# Side-chain substitutions in a minibinder against ribosomal protein bL21

The target is bL21, a protein of the large ribosomal subunit, from an unclassified Candidatus Omnitrophota bacterium. Its binding site consists of β-strands and adjoining loops that present a mixture of nonpolar, polar and charged side chains.

Target sequence: MFAIIQTGGKQYKVKPGDELQIERISHGKSKSLKLDRVLLYSKDGEFQTGSPFLKGAYCEAEVLSQVQGPKVISFKYIRRKKSATKIGHRQKYLKVKIKTIHTS

The starting design is a helical minibinder of 67 residues: ESEVLFLARLLKRMVDIAKRYGKSMKPILERYIDRMLRMQDNGASKQEFRNAFNEFVAEVEEKARRQ

Predicted structure:
Amino acid sequence: MFAIIQTGGKQYKVKPGDELQIERISHGKSKSLKLDRVLLYSKDGEFQTGSPFLKGAYCEAEVLSQVQGPKVISFKYIRRKKSATKIGHRQKYLKVKIKTIHTS
Amino acid sequence: ESEVLFLARLLKRMVDIAKRYGKSMKPILERYIDRMLRMQDNGASKQEFRNAFNEFVAEVEEKARRQ
């Protein structure tokens, strides 16, 4: 049994008990996440797909930690100064543990 | 988000095609789902996704001919 979810800009294949890193999303002070953008669900050799999301489907996950990804360097052209500016960026991720996957 | 719709449509089409030929296609379907997700992680183009989809169809049709 597994599901494919969409969160942030990516899709992830998940099963209960999986630990994975997802792009950071807002979760307040809660350690629980409800990931309700489920594109596909598979159980017992059967597949369900949504249009694009399965209605009533969601995945419960626990936030374990926040981590930073590798630094990405980009250049920004500033027209008024006619110069290029070097900009460093680190994408933030959440390490999560998948608890349960619900379907309607 | 056009990217969500693009991959979602491909995944749905793959599932629909596999269902037409029966559950024997499940291993092929799962392999190509995994491949599509790896391709996303590697920044594959829309054309690369379409190529992989065409390979999926060819493999499903080949297996169907042998059954």

In the starting model, binder helix 1 runs from target Q6 and Q11 toward T49 and F47, while helix 2 returns from F47 toward K10 and K13. All structures and effects on binding described here are computed estimates, untested by experiment. Each design modifies the baseline, the best design so far, and is compared with it.

## Design 1: L5→V

Binder L5, in helix 1, rests against the target loop residue P52. With valine here, predicted binding is on par with the baseline. V5 has no stable target contact, which suggests that the leucine contact is dispensable. The starting design remains the baseline.

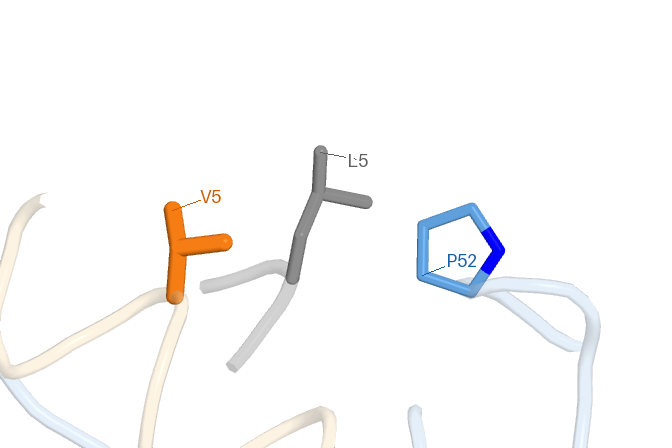
L5→V beside target P52, with the old side chain in gray, the new one in orange and target residues in blue. Only one of the repeated predictions is pictured each time, with dashes for its possible hydrogen bonds; the description keeps to bonds found in a majority of the models.

## Design 2: K19→M

Binder K19, in helix 1, lies against target F47 and hydrogen-bonds to its backbone. Swapping in methionine is expected to leave an equally good binder. M19 cannot donate that bond and only grazes F47, so the lysine interactions probably add little net stability. The baseline stands.

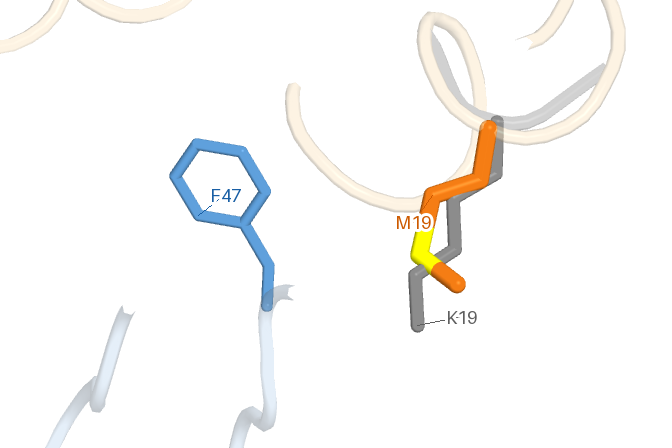
K19→M beside target F47.

## Design 3: I33→E

Binder I33, in helix 2, lightly touches target I4, L40 and F47. For the binder carrying glutamate, predicted association is strongly disfavored relative to the baseline. No reliable pose emerges, so new contacts cannot be assigned. A plausible cause is the cost of stripping water from a carboxylate among nonpolar side chains. I33 stays.

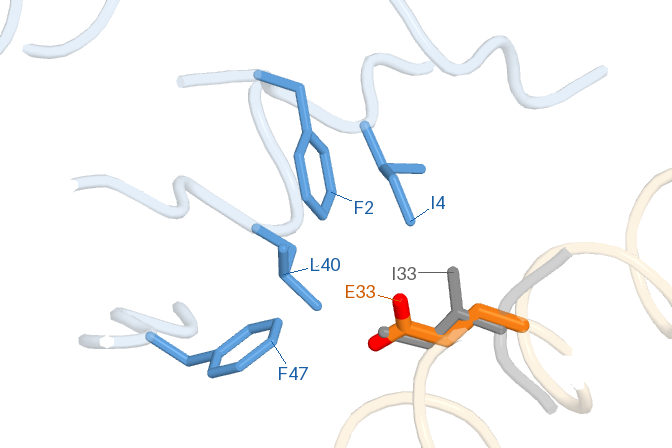
I33→E with target F2, I4, L40 and F47.

## Design 4: K12→I

Binder K12, midway along helix 1, contacts target T49. With isoleucine, the binder is predicted to be far tighter than the baseline.

I12 keeps T49 and also reaches target P52. The backbone of binder V4 gains hydrogen bonds to target Q6 and Q11, although binder L5 and Q40 lose some contacts. A compact, uncharged side chain probably suits the threonine methyl group and proline ring better than a flexible cation does. K12→I enters the baseline.

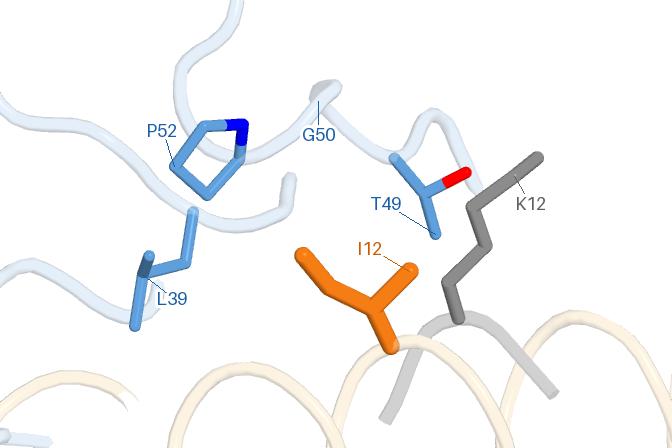
K12→I with target L39, T49, G50 and P52.

## Design 5: V4→N

Binder V4, early in helix 1, touches target G9 and bonds through its backbone to target Q6 and Q11. Swapping in asparagine is expected to give a stronger binder. N4 retains only the backbone bond to Q6, while binder V15 gains contact with target L40. These contacts do not clearly explain the gain. V4→N is carried forward with K12→I.

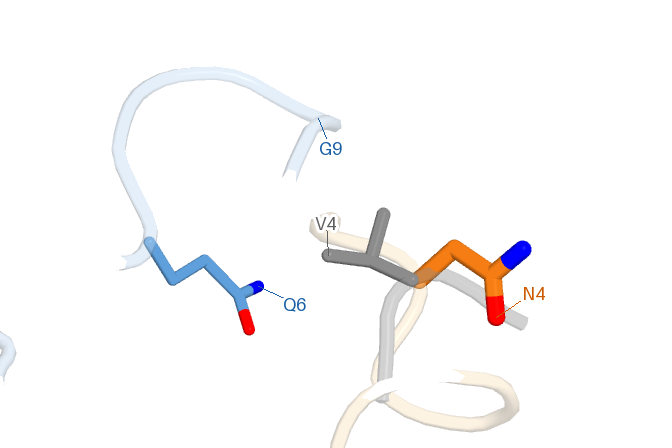
V4→N with target Q6 and G9.

## Design 6: L11→F

Binder L11, in helix 1, sits against target Q11. For the binder carrying phenylalanine, modeled association is disfavored relative to the baseline. F11 keeps Q11 and adds target I4, but binder V15 loses target L40 and binder D16 loses its hydrogen bond to target T49. The larger ring may disturb the seating of the helix. L11 stays.

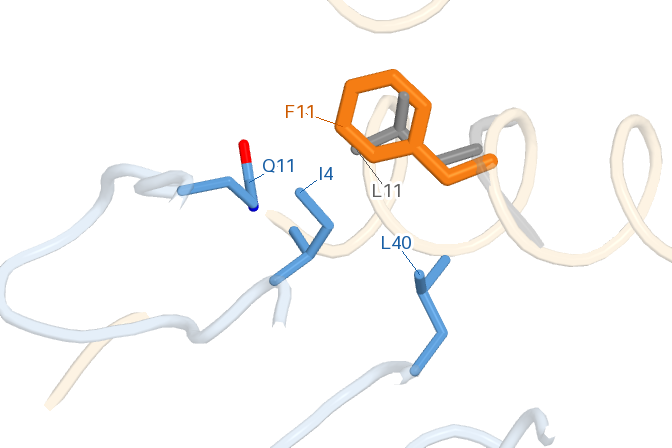
L11→F with target I4, Q11 and L40.

## Design 7: E3→H + I12→H + Q40→L

Binder E3 has no persistent target contact, I12 touches target T49 and P52, and Q40, in helix 2, meets target K10 and the backbone of Q11. The combination is predicted to bind far more loosely than the baseline.

H3 remains unengaged, H12 hydrogen-bonds to T49 but loses P52, and L40 touches Q11 without the backbone hydrogen bond. Lost nonpolar packing at position 12 may contribute, but the substitutions cannot be judged separately. None is kept.

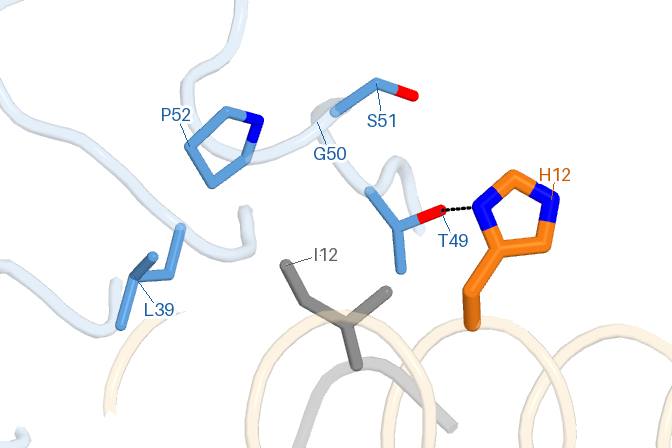
I12→H with target L39, T49, G50, S51 and P52.

## Design 8: I12→Y

Binder I12, against target T49 and P52, now changes alone. Swapping in tyrosine is expected to give a much weaker binder.

Y12 contacts target T49, G50 and P52 and hydrogen-bonds to the backbone of target L39 and P52. However, binder L7 and L11 both lose target Q11. The bulky ring apparently gains local contacts at the expense of the fit along helix 1. I12 stays.

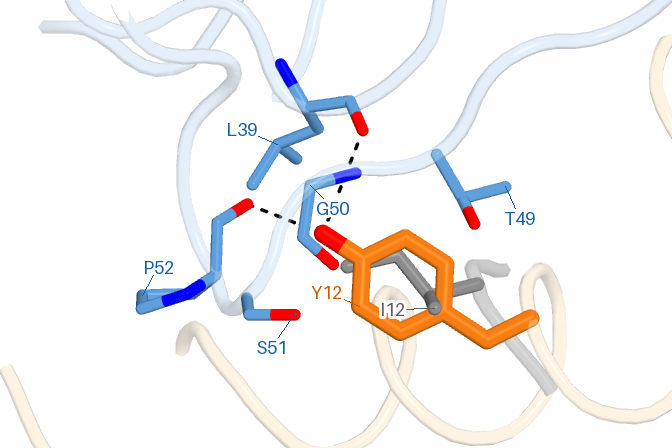
I12→Y with target L39, T49, G50, S51 and P52.

## Design 9: N4→A + L5→N + D16→R

In binder helix 1, the N4 backbone bonds to target Q6, L5 brushes target Q6, P52 and F53, and D16 hydrogen-bonds to target T49. For the binder carrying all three substitutions, predicted association is favored over the baseline.

A4 touches target G9 and bonds through its backbone to target Q11, while N5 hydrogen-bonds to Q6. R16 bonds to target T49, S51 and the backbone of G50. Better pairing with these polar groups may explain the gain, though no substitution can claim it alone. All three enter the baseline.

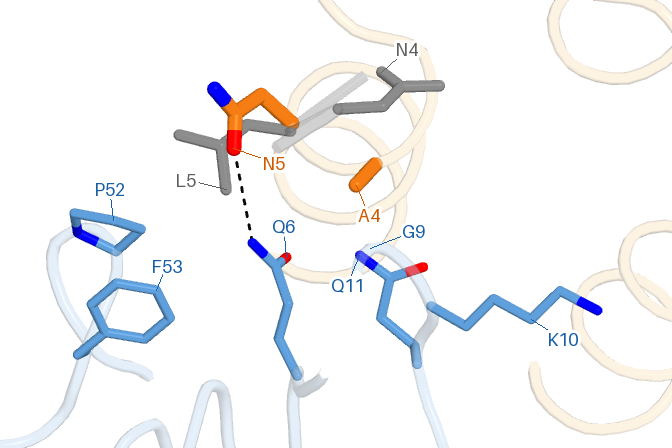
N4→A + L5→N with target Q6, G9, K10, Q11, P52 and F53.

## Design 10: L7→T

Binder L7, in helix 1, leans on target Q11. With threonine, predicted binding is on par with the baseline. T7 preserves the contact, which suggests that a smaller, more polar side chain suffices here. The baseline keeps L7.

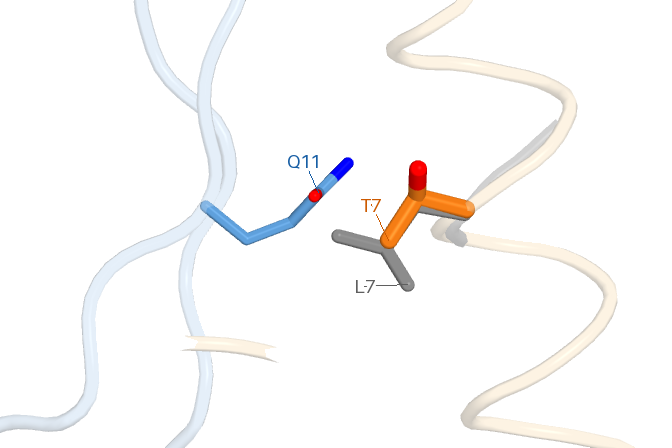
L7→T beside target Q11.

## Design 11: A8→T

Binder A8, in helix 1, fits against target L39. Swapping in threonine is expected to weaken binding greatly. T8 keeps L39 and hydrogen-bonds to target Q6 and Q11, but binder L11, V15 and R16 all lose interactions. The space probably accommodates a methyl group better than a branched, polar side chain, whose new bonds may only replace bonds to water. A8 stays.

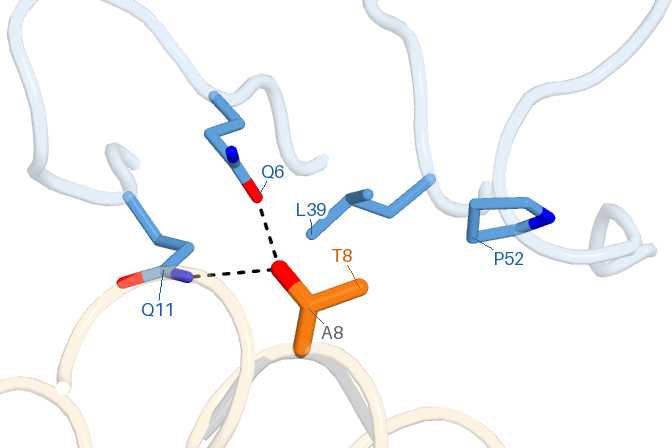
A8→T with target Q6, Q11, L39 and P52.

## Design 12: K26→I

Binder K26, in helix 2, lies against target F47. For the binder carrying isoleucine, computed association is on par with the baseline. I26 still meets F47, and binder I33 gains contact with it, while helix 1 loses some contacts. Either side chain can presumably supply the hydrocarbon surface that the ring needs. K26 stays.

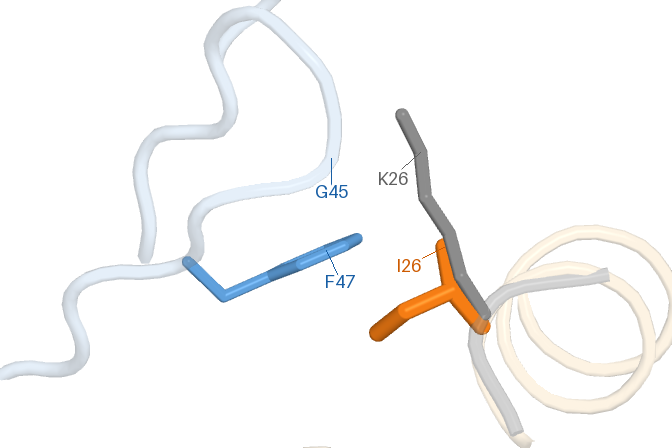
K26→I with target G45 and F47.

## Design 13: L11→F + E30→F + L37→Y

Binder L11 touches target Q11; in helix 2, E30 touches target F47 and L37 touches target Q11 and K13. The combination is predicted to bind far more loosely than the baseline. The binder cannot be placed with confidence. Three aromatic rings may overcrowd the interface, but only L11→F has been examined alone, on an earlier baseline. None is kept.

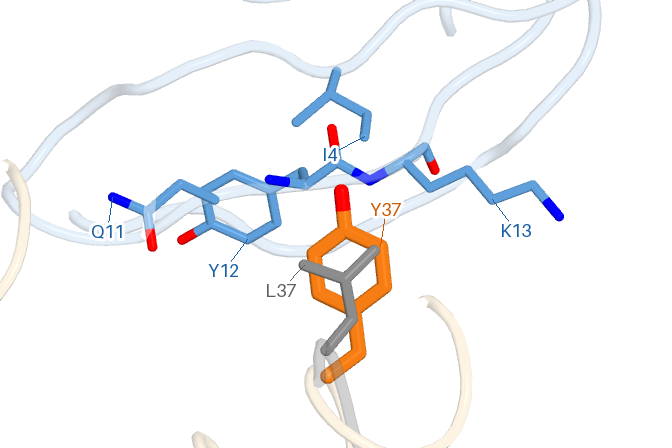
L37→Y with target I4, Q11, Y12 and K13.

## Design 14: L11→V

Binder L11, which contacts target Q11, is here shortened. Swapping in valine is expected to give a much weaker binder. V11 makes no lasting target contact, and binder I12 and R16 both lose target T49. Since the larger phenylalanine is also unfavorable, this position seems to need the particular reach and shape of leucine. L11 stays.

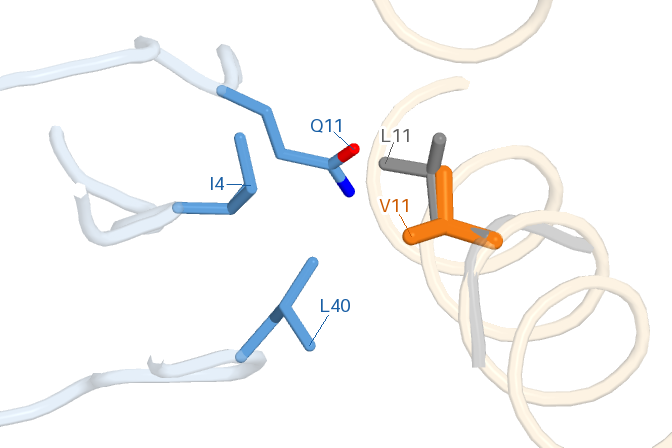
L11→V with target I4, Q11 and L40.

## Design 15: I12→L + K19→T + L29→Q

Binder I12 contacts target T49 and P52, K19 bonds to the backbone of target F47, and L29, in helix 2, rests on F47. For the binder carrying these substitutions, predicted association is strongly disfavored relative to the baseline.

L12 keeps its partners and adds target L39, T19 disengages, and Q29 stays against F47. Binder R16 loses its bonds to target T49 and S51. Altered branching at position 12 or a polar amide beside F47 could be responsible, but neither is isolated. The baseline stands.

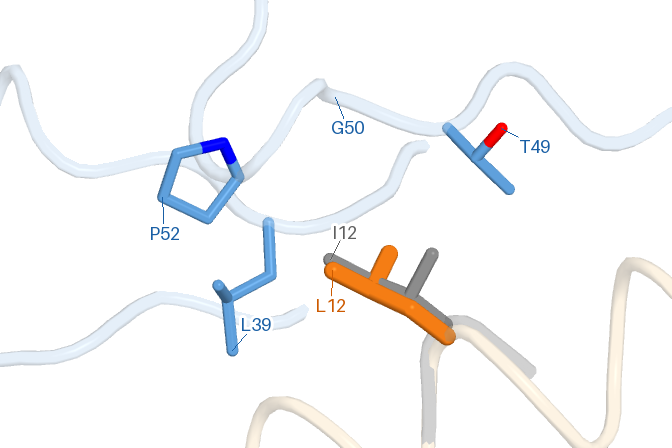
I12→L with target L39, T49, G50 and P52.

## Design 16: R16→T

Binder R16 hydrogen-bonds to target T49, S51 and the backbone of G50. With threonine, predicted binding is on par with the baseline. T16 has no stable target contact, so the arginine bonds probably contribute little, perhaps because water competes for the same groups. The baseline keeps R16.

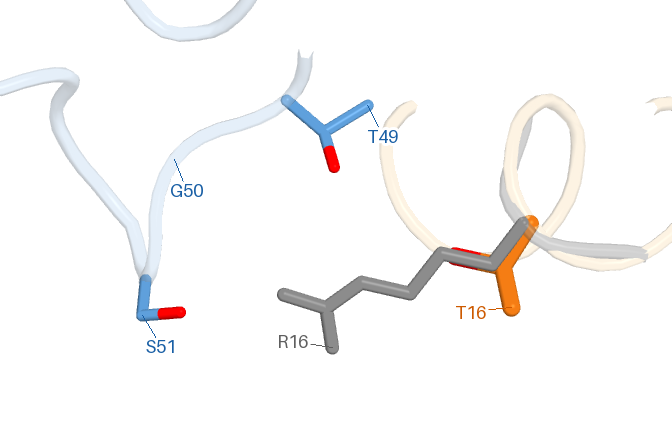
R16→T with target T49, G50 and S51.

## Design 17: A8→S + L11→V + E30→N

Binder A8, L11 and E30 contact target L39, Q11 and F47, respectively. Swapping in this set is expected to weaken binding greatly.

S8 keeps L39 and hydrogen-bonds to target Q6 and Q11. V11 only skims target I4, and N30 scarcely reaches target F2 and F47. L11→V is very unfavorable alone and could account for the result, leaving the other effects uncertain. None is kept.

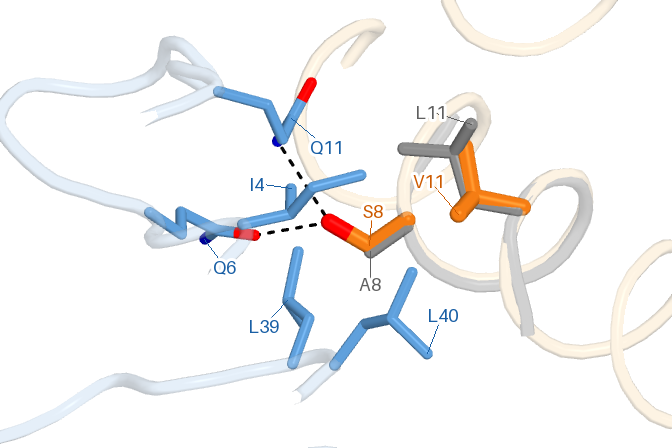
A8→S + L11→V with target I4, Q6, Q11, L39 and L40.

## Design 18: A4→S + E30→R + L37→K

Binder A4 meets target G9 and Q11, E30 meets target F47, and L37 meets target Q11 and K13. For the binder carrying this set, modeled association is strongly disfavored relative to the baseline.

The binder adopts a different pose, in which S4 bonds to the backbone of target K13, R30 forms a salt bridge with target E46, and K37 touches target F2. Repulsion between K37 and target K13 might destabilize the original arrangement, although the cause is not isolated. The baseline stands.

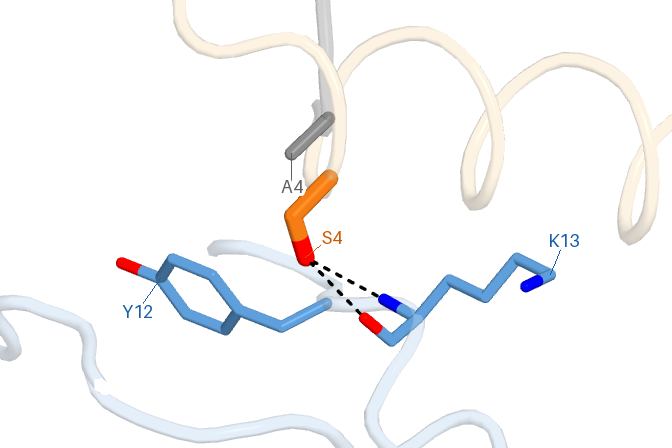
A4→S with target Y12 and K13, the old binder superimposed on the new pose.

## Design 19: I12→R

Binder I12 sits against target T49 and P52. With arginine, the binder is predicted to be looser than the baseline. R12 retains only P52, and binder V15 and R16 lose target L40 and T49, respectively. As with lysine, a long, charged side chain seems poorly matched to this patch. I12 stays.

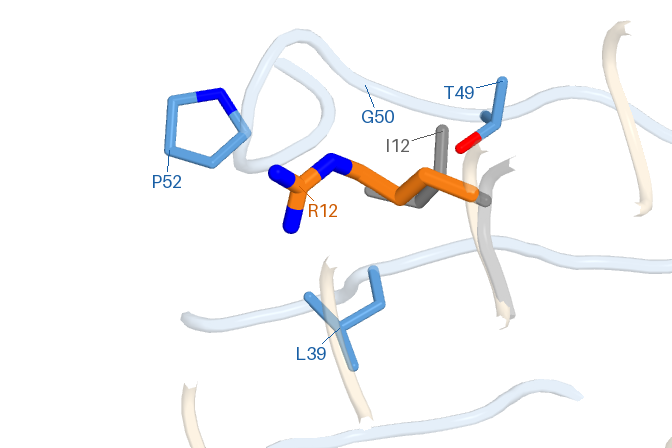
I12→R with target L39, T49, G50 and P52.

## V4→A + L5→N + K12→I + D16→R in the complex

The overall best is design 9, which differs from the start by these four substitutions and is predicted to bind far more tightly.

Its sequence is: ESEANFLARLLIRMVRIAKRYGKSMKPILERYIDRMLRMQDNGASKQEFRNAFNEFVAEVEEKARRQ

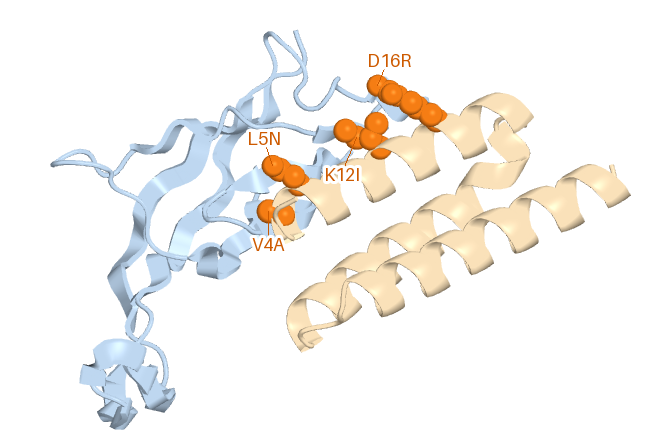
The whole final complex, with the target in pale blue, the binder in pale orange and side chains that differ from the start as orange spheres.

## What the target wants from a binder

The predictions favor a closely fitting nonpolar face on helix 1, built on binder positions 8, 11 and 12. Alanine at 8 suits target L39, leucine at 11 reaches target Q11, and isoleucine at 12 spans target T49 and P52. They disfavor threonine at 8, valine or phenylalanine at 11, and lysine, arginine or tyrosine at 12, even where these add hydrogen bonds.

On helix 2, the predictions favor isoleucine over glutamate at position 33, near target I4, L40 and F47. Binder L29, E30, L37 and Q40 are prudent to retain, although the evidence comes only from combined substitutions. Binder V15 contacts target L40, F47 and T49, and binder K23 and D34 form salt bridges with target E46 and K13, respectively, but their importance is untested.

Binder A4, N5 and R16 are favored as a group, while positions 5, 7, 16, 19 and 26 each tolerate the single replacement examined. Overall, the predictions favor preserving side-chain size and nonpolar character at the center of the interface over adding bulk, charge or hydrogen bonds there.